Q: The target is the cytoplasmic protein USSDB7A from Acidobacteriaceae, possibly just one domain of it. Its sequence is: MSDQGVDYFLKLDGAQGESQHISHTNEIRVLNWSWGGYSESTVGRTQGSGAGKVTMEPITIVAELDSAYTKLAGFLTQGKHISSGTLSAVKQGSNNQDFITIQLTEVFVASMNVTASGQVPVVNLTLTYKSINTQYKMQNAQGNLTTAGTHTYDASTNQTS

The starting design is a 63-residue minibinder: SLSPQEILFEMAKAFYNAMPEKKPKFDPKKMKELEKLSKSGSRESLEILSSALQELMELYASQ

Modelled complex:
């Protein structure tokens, strides 16, 4: 097991970042992110309404300031959606292969906050989306990545696959 | 590419220009000062520009 760092990148259509990573050039470098979901329980229901419902939370992004944020500020203030986005995780030095890929459609910047601490200001984003597809890959014995899991949710249909 | 200072100013300008009020609550003369600071490239200007951006974002949200 190698002691590798992980790089995270966010690509948002129309908002070019400043990454110089060979596999993620002009993407936004991300420091950390979080995403989750929950479902409502219908325990104890004998009759009536209250079918199980899945709620997928927005994605929270913490990133270093770069030129993409001039465009994102514009999108936020104009209420415009971004047609697609991709959040990627790459192990440093591993042939620049993505082991996590999160693909989003119809992305909206729901909130933005900037903190000027340290040498580079940090931006906190909350992104909503119409659909999300997650893919996770595992390293095989040859050191290659193979798909180990996928998940798709579409808010317009409230369906998963 | 834009410096961090210039990025902060352009973000601030987006919020300033998005305010529909005829009487903006943020001083237009200060916007000109922020533009000059954004071109200076000084590290000190990062905190000033970030603080101004936060003020503009708060003013925008209060509309």
């Amino acid at each position: 097991m190698s002691d590798q760092g992980v790089d995270y990148f966010l690509k948002l259509d129309g908002a070019q970042g400043e990454s110089q990573h060979i596999s993620h050039t002009n993407e936004i470098r991300v420091l950390n992110w979080s995403w989750g979901g929950y479902s409502e329980s219908t325990v104890g229901r004998t009759q009536g309404s209250g079918a199980g419902k899945v709620t997928m939370e927005p994605i929270t992004i913490v990133a270093e300031l770069d030129s993409a944020y001039t465009k994102l500020a514009g999108f936020l203030t104009q209420g415009k959606h971004i047609s697609s986005g991709t959040l990627s995780a790459v192990k440093q030095g591993s042939n620049n292969q993505d082991f996590i890929t999160i693909q989003l459609t119809e992305v909206f910047v729901a909130s933005m906050n900037v903190t000027a601490s340290g040498q580079v200001p940090v931006v906190n984003l909350t992104l909503t989306y119409k659909s999300i597809n997650t893919q996770y890959k595992m390293q095989n014995a040859q050191g290659n990545l193979t798909t180990a899991g996928t998940h798709t949710y579409d808010a317009s249909t409230n369906q998963t696959s | 590419s834009l410096s961090p200072q210039e990025i902060l100013f352009e973000m601030a300008k987006a919020f300033y220009n998005a305010m529909p009020e005829k009487k903006p609550k943020f001083d237009p003369k200060k916007m000109k000062e922020l533009e000059k600071l954004s071109k200076s490239g000084s590290r000190e200007s990062l905190e000033i520009l970030s603080s101004a951006l936060q003020e503009l974002m708060e003013l925008y949200a209060s509309q």

Where on the target does it sit?

A: The binder's first helix lies against the target's Leu65, Asp66 and the helical stretch from Ser67 to Thr77. Its third helix meets the target's strand around Met112 and Val114 and the loop carrying Ala116 and Pro121. All structures and binding effects here are computed predictions, not measurements.

Q: Each trial modifies the best design so far, the template. What does the first substitution, Ile7Leu, do?

A: It is expected to reduce affinity. Ile7, in the binder's first helix, rests against the target's Leu65, Asp66, Ser67 and Thr70, whereas the leucine variant cannot be placed reliably. The side chains are equal in size, so branching may matter.

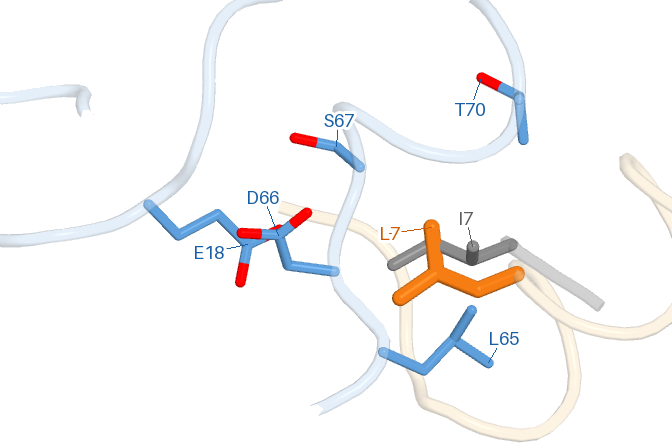
Ile7Leu near target Glu18, Leu65, Asp66, Ser67 and Thr70, with the old side chain gray, the new one orange and target residues blue. Here and below, any dashes link polar atoms that lie close in one sampled model; the text counts only contacts that most of the models share.

Q: What about Ala18Val, further along that helix?

A: The predicted effect is negative. Ala18 sits against the target's Thr77, and with valine no dependable binding arrangement emerges. There may be room for little more than a methyl group.

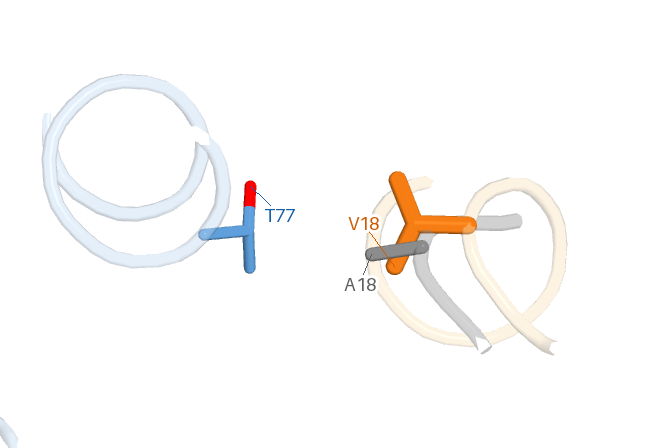
Ala18Val beside target Thr77.

Q: And Ile7Met?

A: This is expected to reduce affinity. Isoleucine's fit against the target's Leu65 and its neighbors again gives way to an uncertain placement. Methionine is nonpolar but long and flexible, suggesting that hydrophobicity alone is insufficient here.

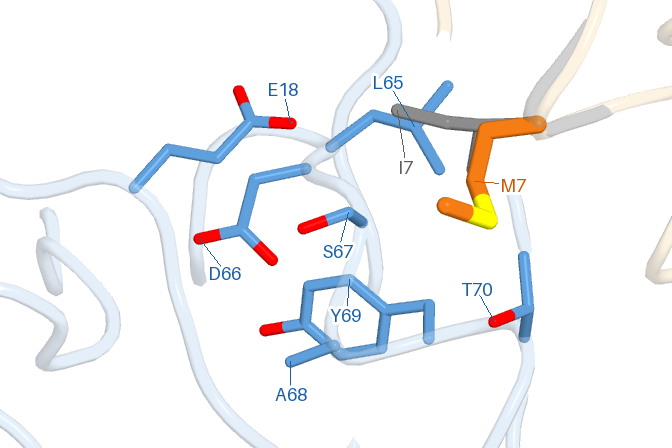
Ile7Met, laid onto the earlier design's pose, near target Glu18 and Leu65 through Thr70.

Q: How does Ala14Val fare?

A: It is expected to enhance affinity greatly, and this variant becomes the template. Both residues contact the target's Ala73 from the first helix, so valine's extra methyl groups probably fill the space over that small side chain better. The gain comes even though binder Glu10 loses its contact with target Thr70, and binder Gln54 its hydrogen bond to the backbone of target Val114.

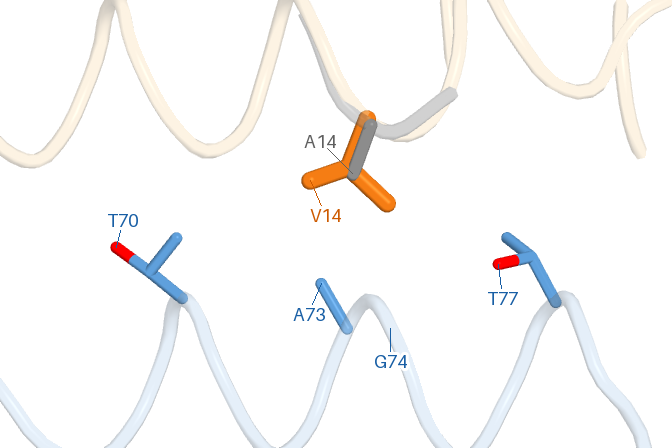
Ala14Val with target Thr70, Ala73, Gly74 and Thr77.

Q: What does reversing a charge with Arg43Glu do?

A: The predicted effect is neutral, so the template stays. Arg43, in the binder's third helix, only grazes the target's Gly118 and Gln119, and glutamate just brushes Gln119. Charge seems unimportant at this edge.

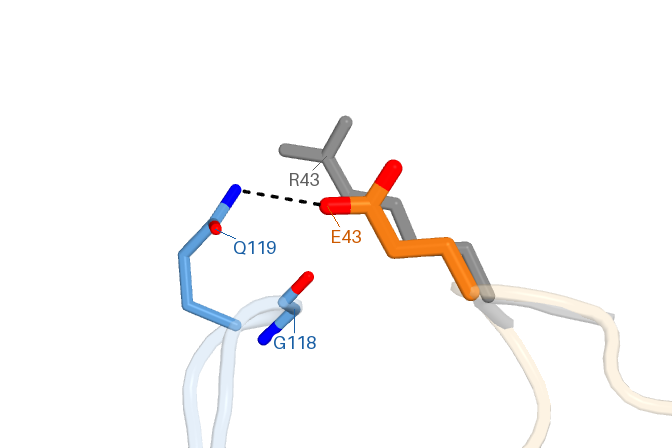
Arg43Glu near target Gly118 and Gln119.

Q: And Arg43Glu together with Tyr60Phe?

A: Affinity is expected to stay about the same, and neither is kept. Glu43 remains peripheral. Tyr60, late in the binder's third helix, leans on the target's Thr77 and hydrogen-bonds to its backbone; phenylalanine lacks the hydroxyl for that bond but retains the packing. Binder Ser50 also picks up contact with target Ala116. The hydrogen bond appears dispensable.

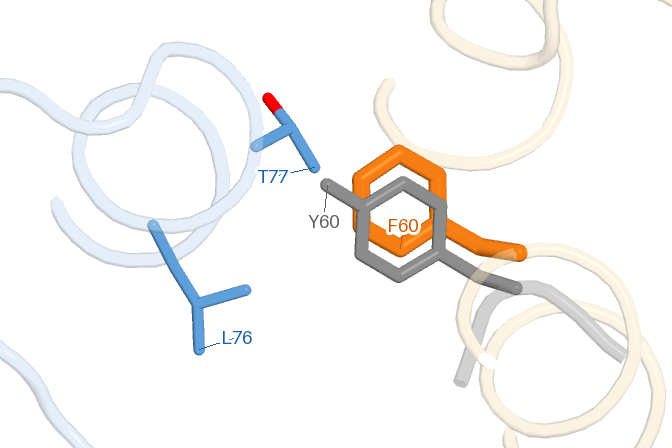
Tyr60Phe beside target Leu76 and Thr77.

Q: What if Tyr60Phe comes with Pro20Lys?

A: The predicted effect is positive, and both enter the template. Phe60 again keeps the packing against the target's Thr77 without the hydrogen bond. Position 20, in a binder loop, has no lasting target contact as either proline or lysine. The contacts do not explain the gain, and neither substitution is tested alone.

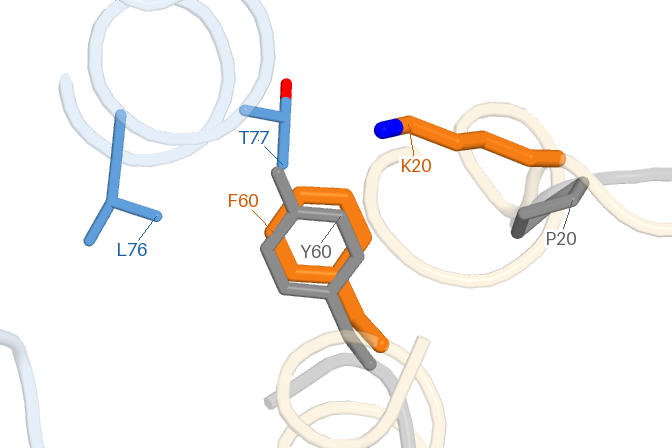
Tyr60Phe and Pro20Lys, with target Leu76 and Thr77.

Q: Back in the first helix, what comes of Glu10Ile?

A: Essentially no change in affinity is predicted. In the current template Glu10 touches the target's Thr70, and isoleucine does likewise. A more hydrophobic side chain seems to add nothing, so glutamate stays.

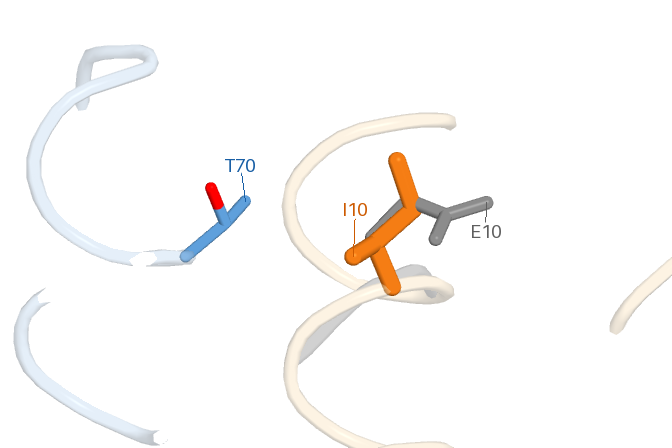
Glu10Ile beside target Thr70.

Q: What about Ser40Lys?

A: Its predicted effect is neutral, and it is not adopted. Neither residue engages the target from this binder loop. Elsewhere, binder Met57 gains contact with target Met112, without evident benefit.

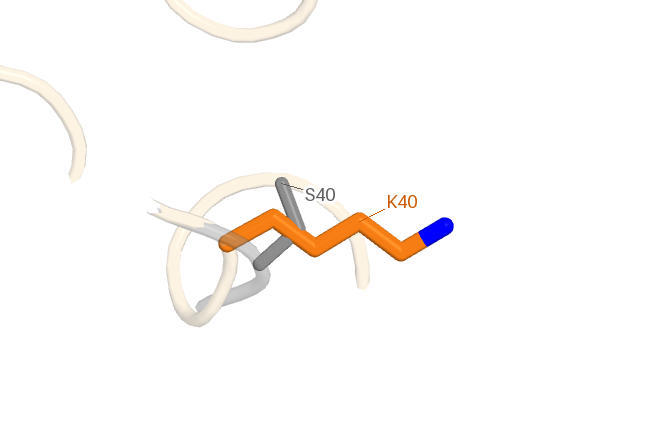
Ser40Lys, with no target residue close enough to draw.

Q: How does the Glu47Gly trial turn out?

A: Glycine is expected to reduce affinity. Glu47's faint contact with the target's Ala116 disappears, although binder Met57 gains contact with target Met112. Since glycine makes a backbone more flexible, a less stable third helix is a plausible cause.

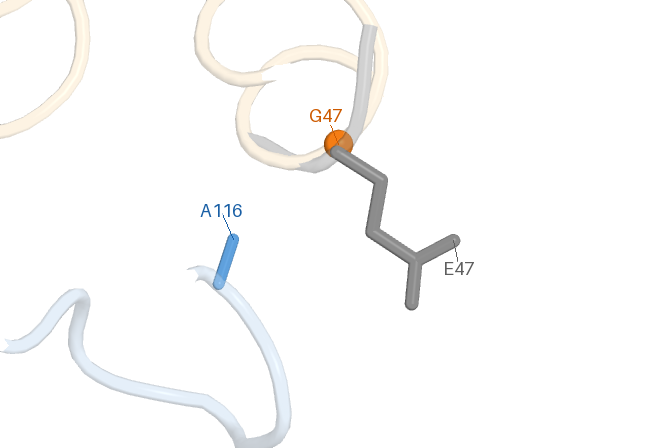
Glu47Gly near target Ala116.

Q: And Ser50Val, a turn further along?

A: It is expected to enhance affinity and joins the template. Serine only skims the target's Val114 and Ala116, while valine nestles against Val114, Thr115, Ala116 and Pro121. This largely nonpolar patch probably suits a branched hydrocarbon better than a hydroxyl. Binder Gln54 also regains its hydrogen bond to the backbone of target Val114, and binder Met57 its contact with target Met112.

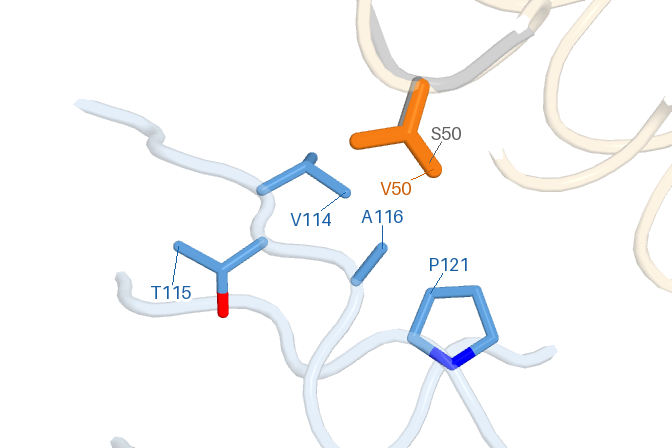
Ser50Val with target Val114, Thr115, Ala116 and Pro121.

Q: What happens with Leu8Gln?

A: The predicted effect is strongly negative. Leu8, in the binder's first helix, lies against the target's Leu65, and the glutamine variant has no trustworthy placement. A polar amide is probably a poor replacement in that hydrophobic pairing.

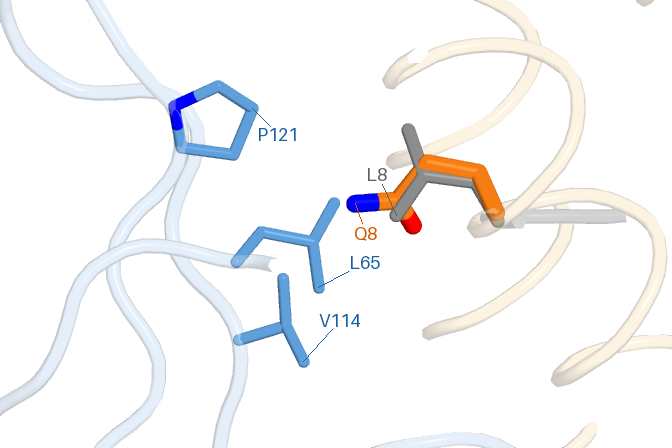
Leu8Gln near target Leu65, Val114 and Pro121.

Q: What about Leu46Tyr with Phe60Ser?

A: Together they are expected to reduce affinity sharply. In the third helix, Leu46 contacts the target's Pro121; tyrosine keeps that contact, adds target Ala116 and Val120, and hydrogen-bonds to the backbone of Gly118. Serine at binder position 60, however, gives up the ring's contact with target Thr77. That loss may outweigh the additions, or tyrosine may fit awkwardly; this trial cannot separate the two.

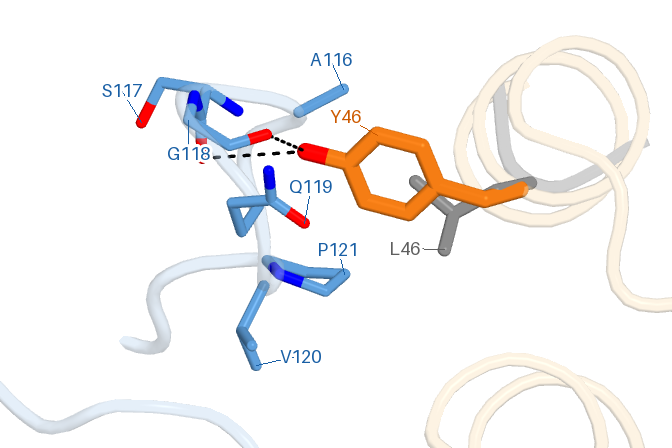
Leu46Tyr with target Ala116 through Pro121.

Q: And Ser62Ala, near the binder's end?

A: Affinity is expected to hold steady. Neither side chain makes a persistent contact with the target, and serine is retained.

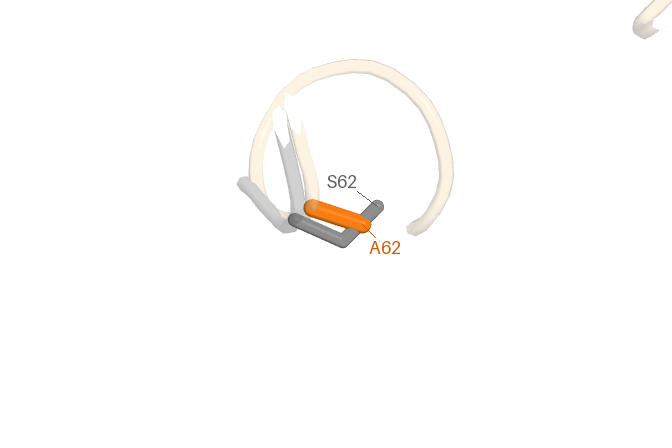
Ser62Ala, with no target residue within drawing distance.

Q: What does Arg43Glu plus Glu58Arg do?

A: The predicted effect is neutral, leaving the template as it is. Binder position 43 loses its light touch on the target's Gly118 and Gln119, and position 58, also in the third helix, stays clear of the target with either charge.

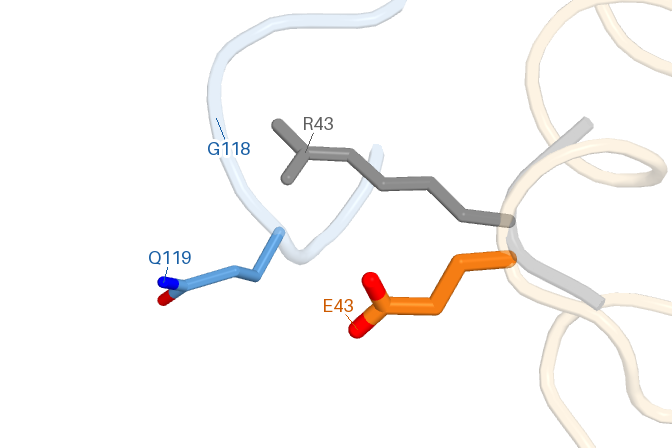
Arg43Glu near target Gly118 and Gln119.

Q: How do Ile7Val and Val50Asp fare together?

A: They are expected to reduce affinity greatly. The shorter Val7 keeps the target's Leu65 and Asp66 but loses Ser67. Asp50 retains only target Ala116 from valine's patch, while binder Pro4 gains contact with target Pro121. Placing a charge against a nonpolar surface is probably costly, though either substitution could contribute.

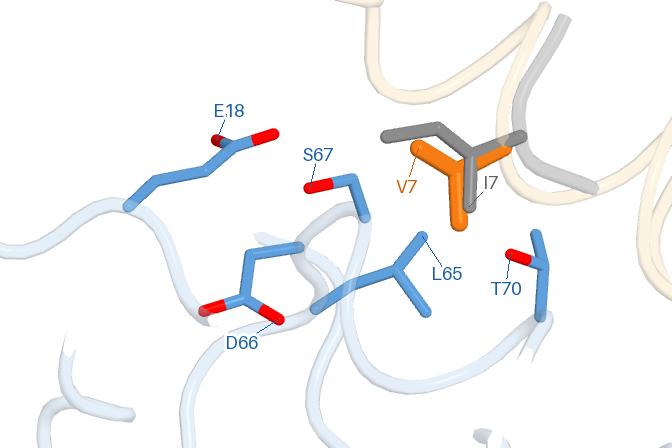
Ile7Val near target Glu18, Leu65, Asp66, Ser67 and Thr70.

Q: And Ile7Gln with Glu10Leu?

A: Here the predicted effect is negative. Gln7 hydrogen-bonds to the target's Glu18 and still meets Asp66, but loses Leu65 and Ser67. Leu10 has a fainter contact with target Thr70 than glutamate does. Elsewhere, binder Met11 reaches Thr70, and binder Arg43 bonds to the backbone of target Gly118. The new hydrogen bonds apparently fail to make up for lost packing, but neither substitution can be singled out.

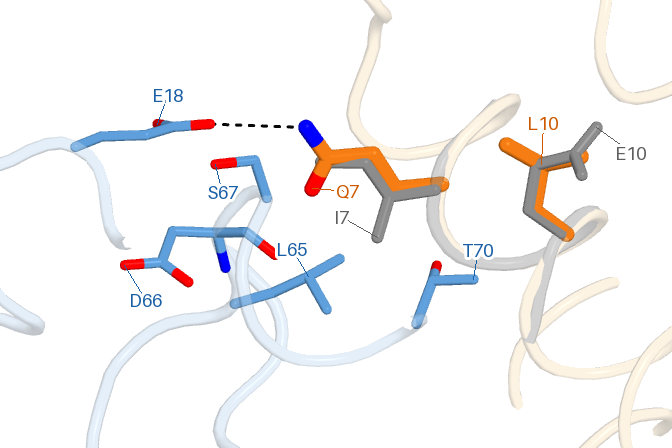
Ile7Gln and Glu10Leu with target Glu18, Leu65, Asp66, Ser67 and Thr70.

Q: What does Leu2Lys do?

A: It is expected to leave affinity much as it is, and is not kept. This loop position at the binder's start has no stable target contact before or after.

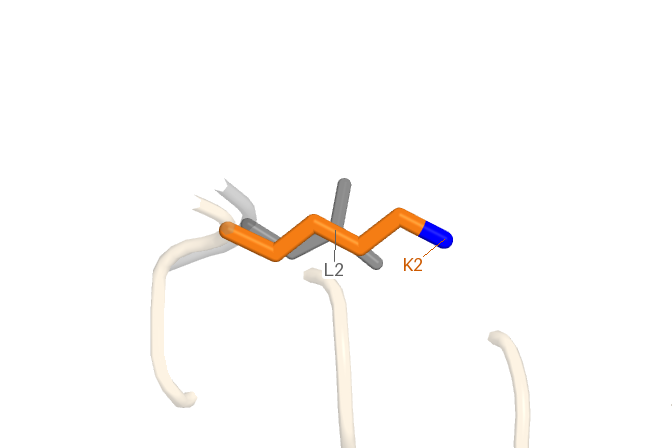
Leu2Lys, with no target residue near enough to show.

Q: What about Arg43Phe with Val50Ser?

A: The pair is expected to reduce affinity. Phe43 settles against the target's Gly118 and Gln119, which arginine only grazes, but Ser50 keeps just target Ala116, losing Val114, Thr115 and Pro121. Given the earlier result for Ser50Val alone, losing valine is the likelier cause.

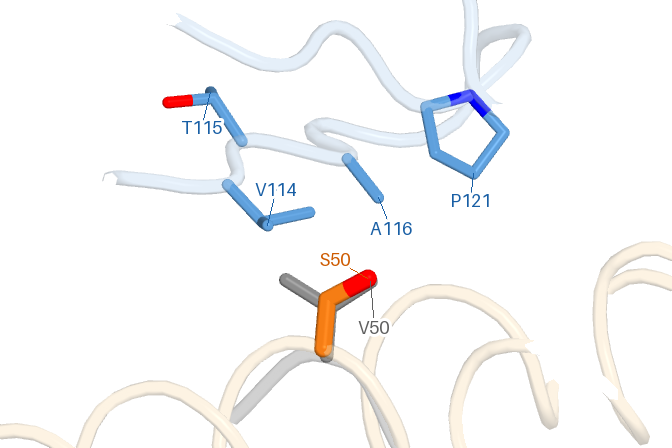
Val50Ser with target Val114, Thr115, Ala116 and Pro121.

Q: Which design is best overall?

A: The template carrying Ala14Val, Pro20Lys, Ser50Val and Tyr60Phe. Together these are expected to enhance affinity greatly over the start, and the interface is predicted with confidence. Its sequence is: SLSPQEILFEMAKVFYNAMKEKKPKFDPKKMKELEKLSKSGSRESLEILVSALQELMELFASQ

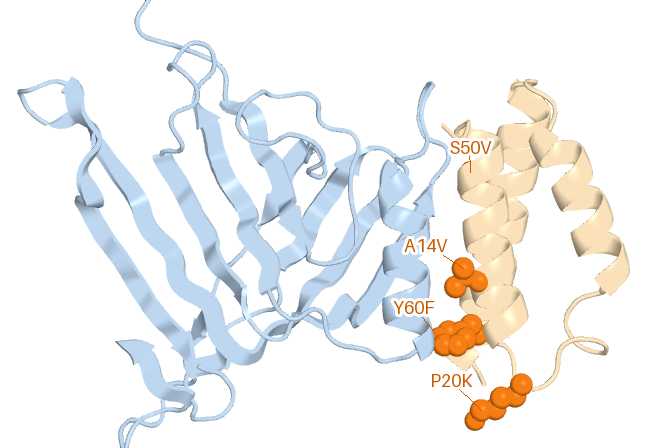
The whole final complex, with the target pale blue, the binder pale orange and side chains that differ from the start as orange spheres.

Q: So what does this target want from a binder?

A: The predictions favor closely fitted nonpolar side chains on two helices. On the binder's first helix, that means Ile7 and Leu8 against the target's Leu65 region, valine at 14 over target Ala73, and a small alanine at 18 beside target Thr77. Binder Met11 and Phe15 complete that face, though neither is varied.

On the third helix, they favor valine at 50 for the patch around target Val114 and Pro121, and probably an aromatic ring at 60, with no need for its hydroxyl. Binder Leu46, Leu53 and Met57 supply further packing, and Gln54 a hydrogen bond to the target's backbone.

They disfavor leucine or methionine at binder position 7, valine at 18, glycine at 47, and polar replacements at 8 or 50. Charge changes at 2, 40, 43 and 58 make little predicted difference, and variants that gain hydrogen bonds while giving up nonpolar packing are expected to bind less well.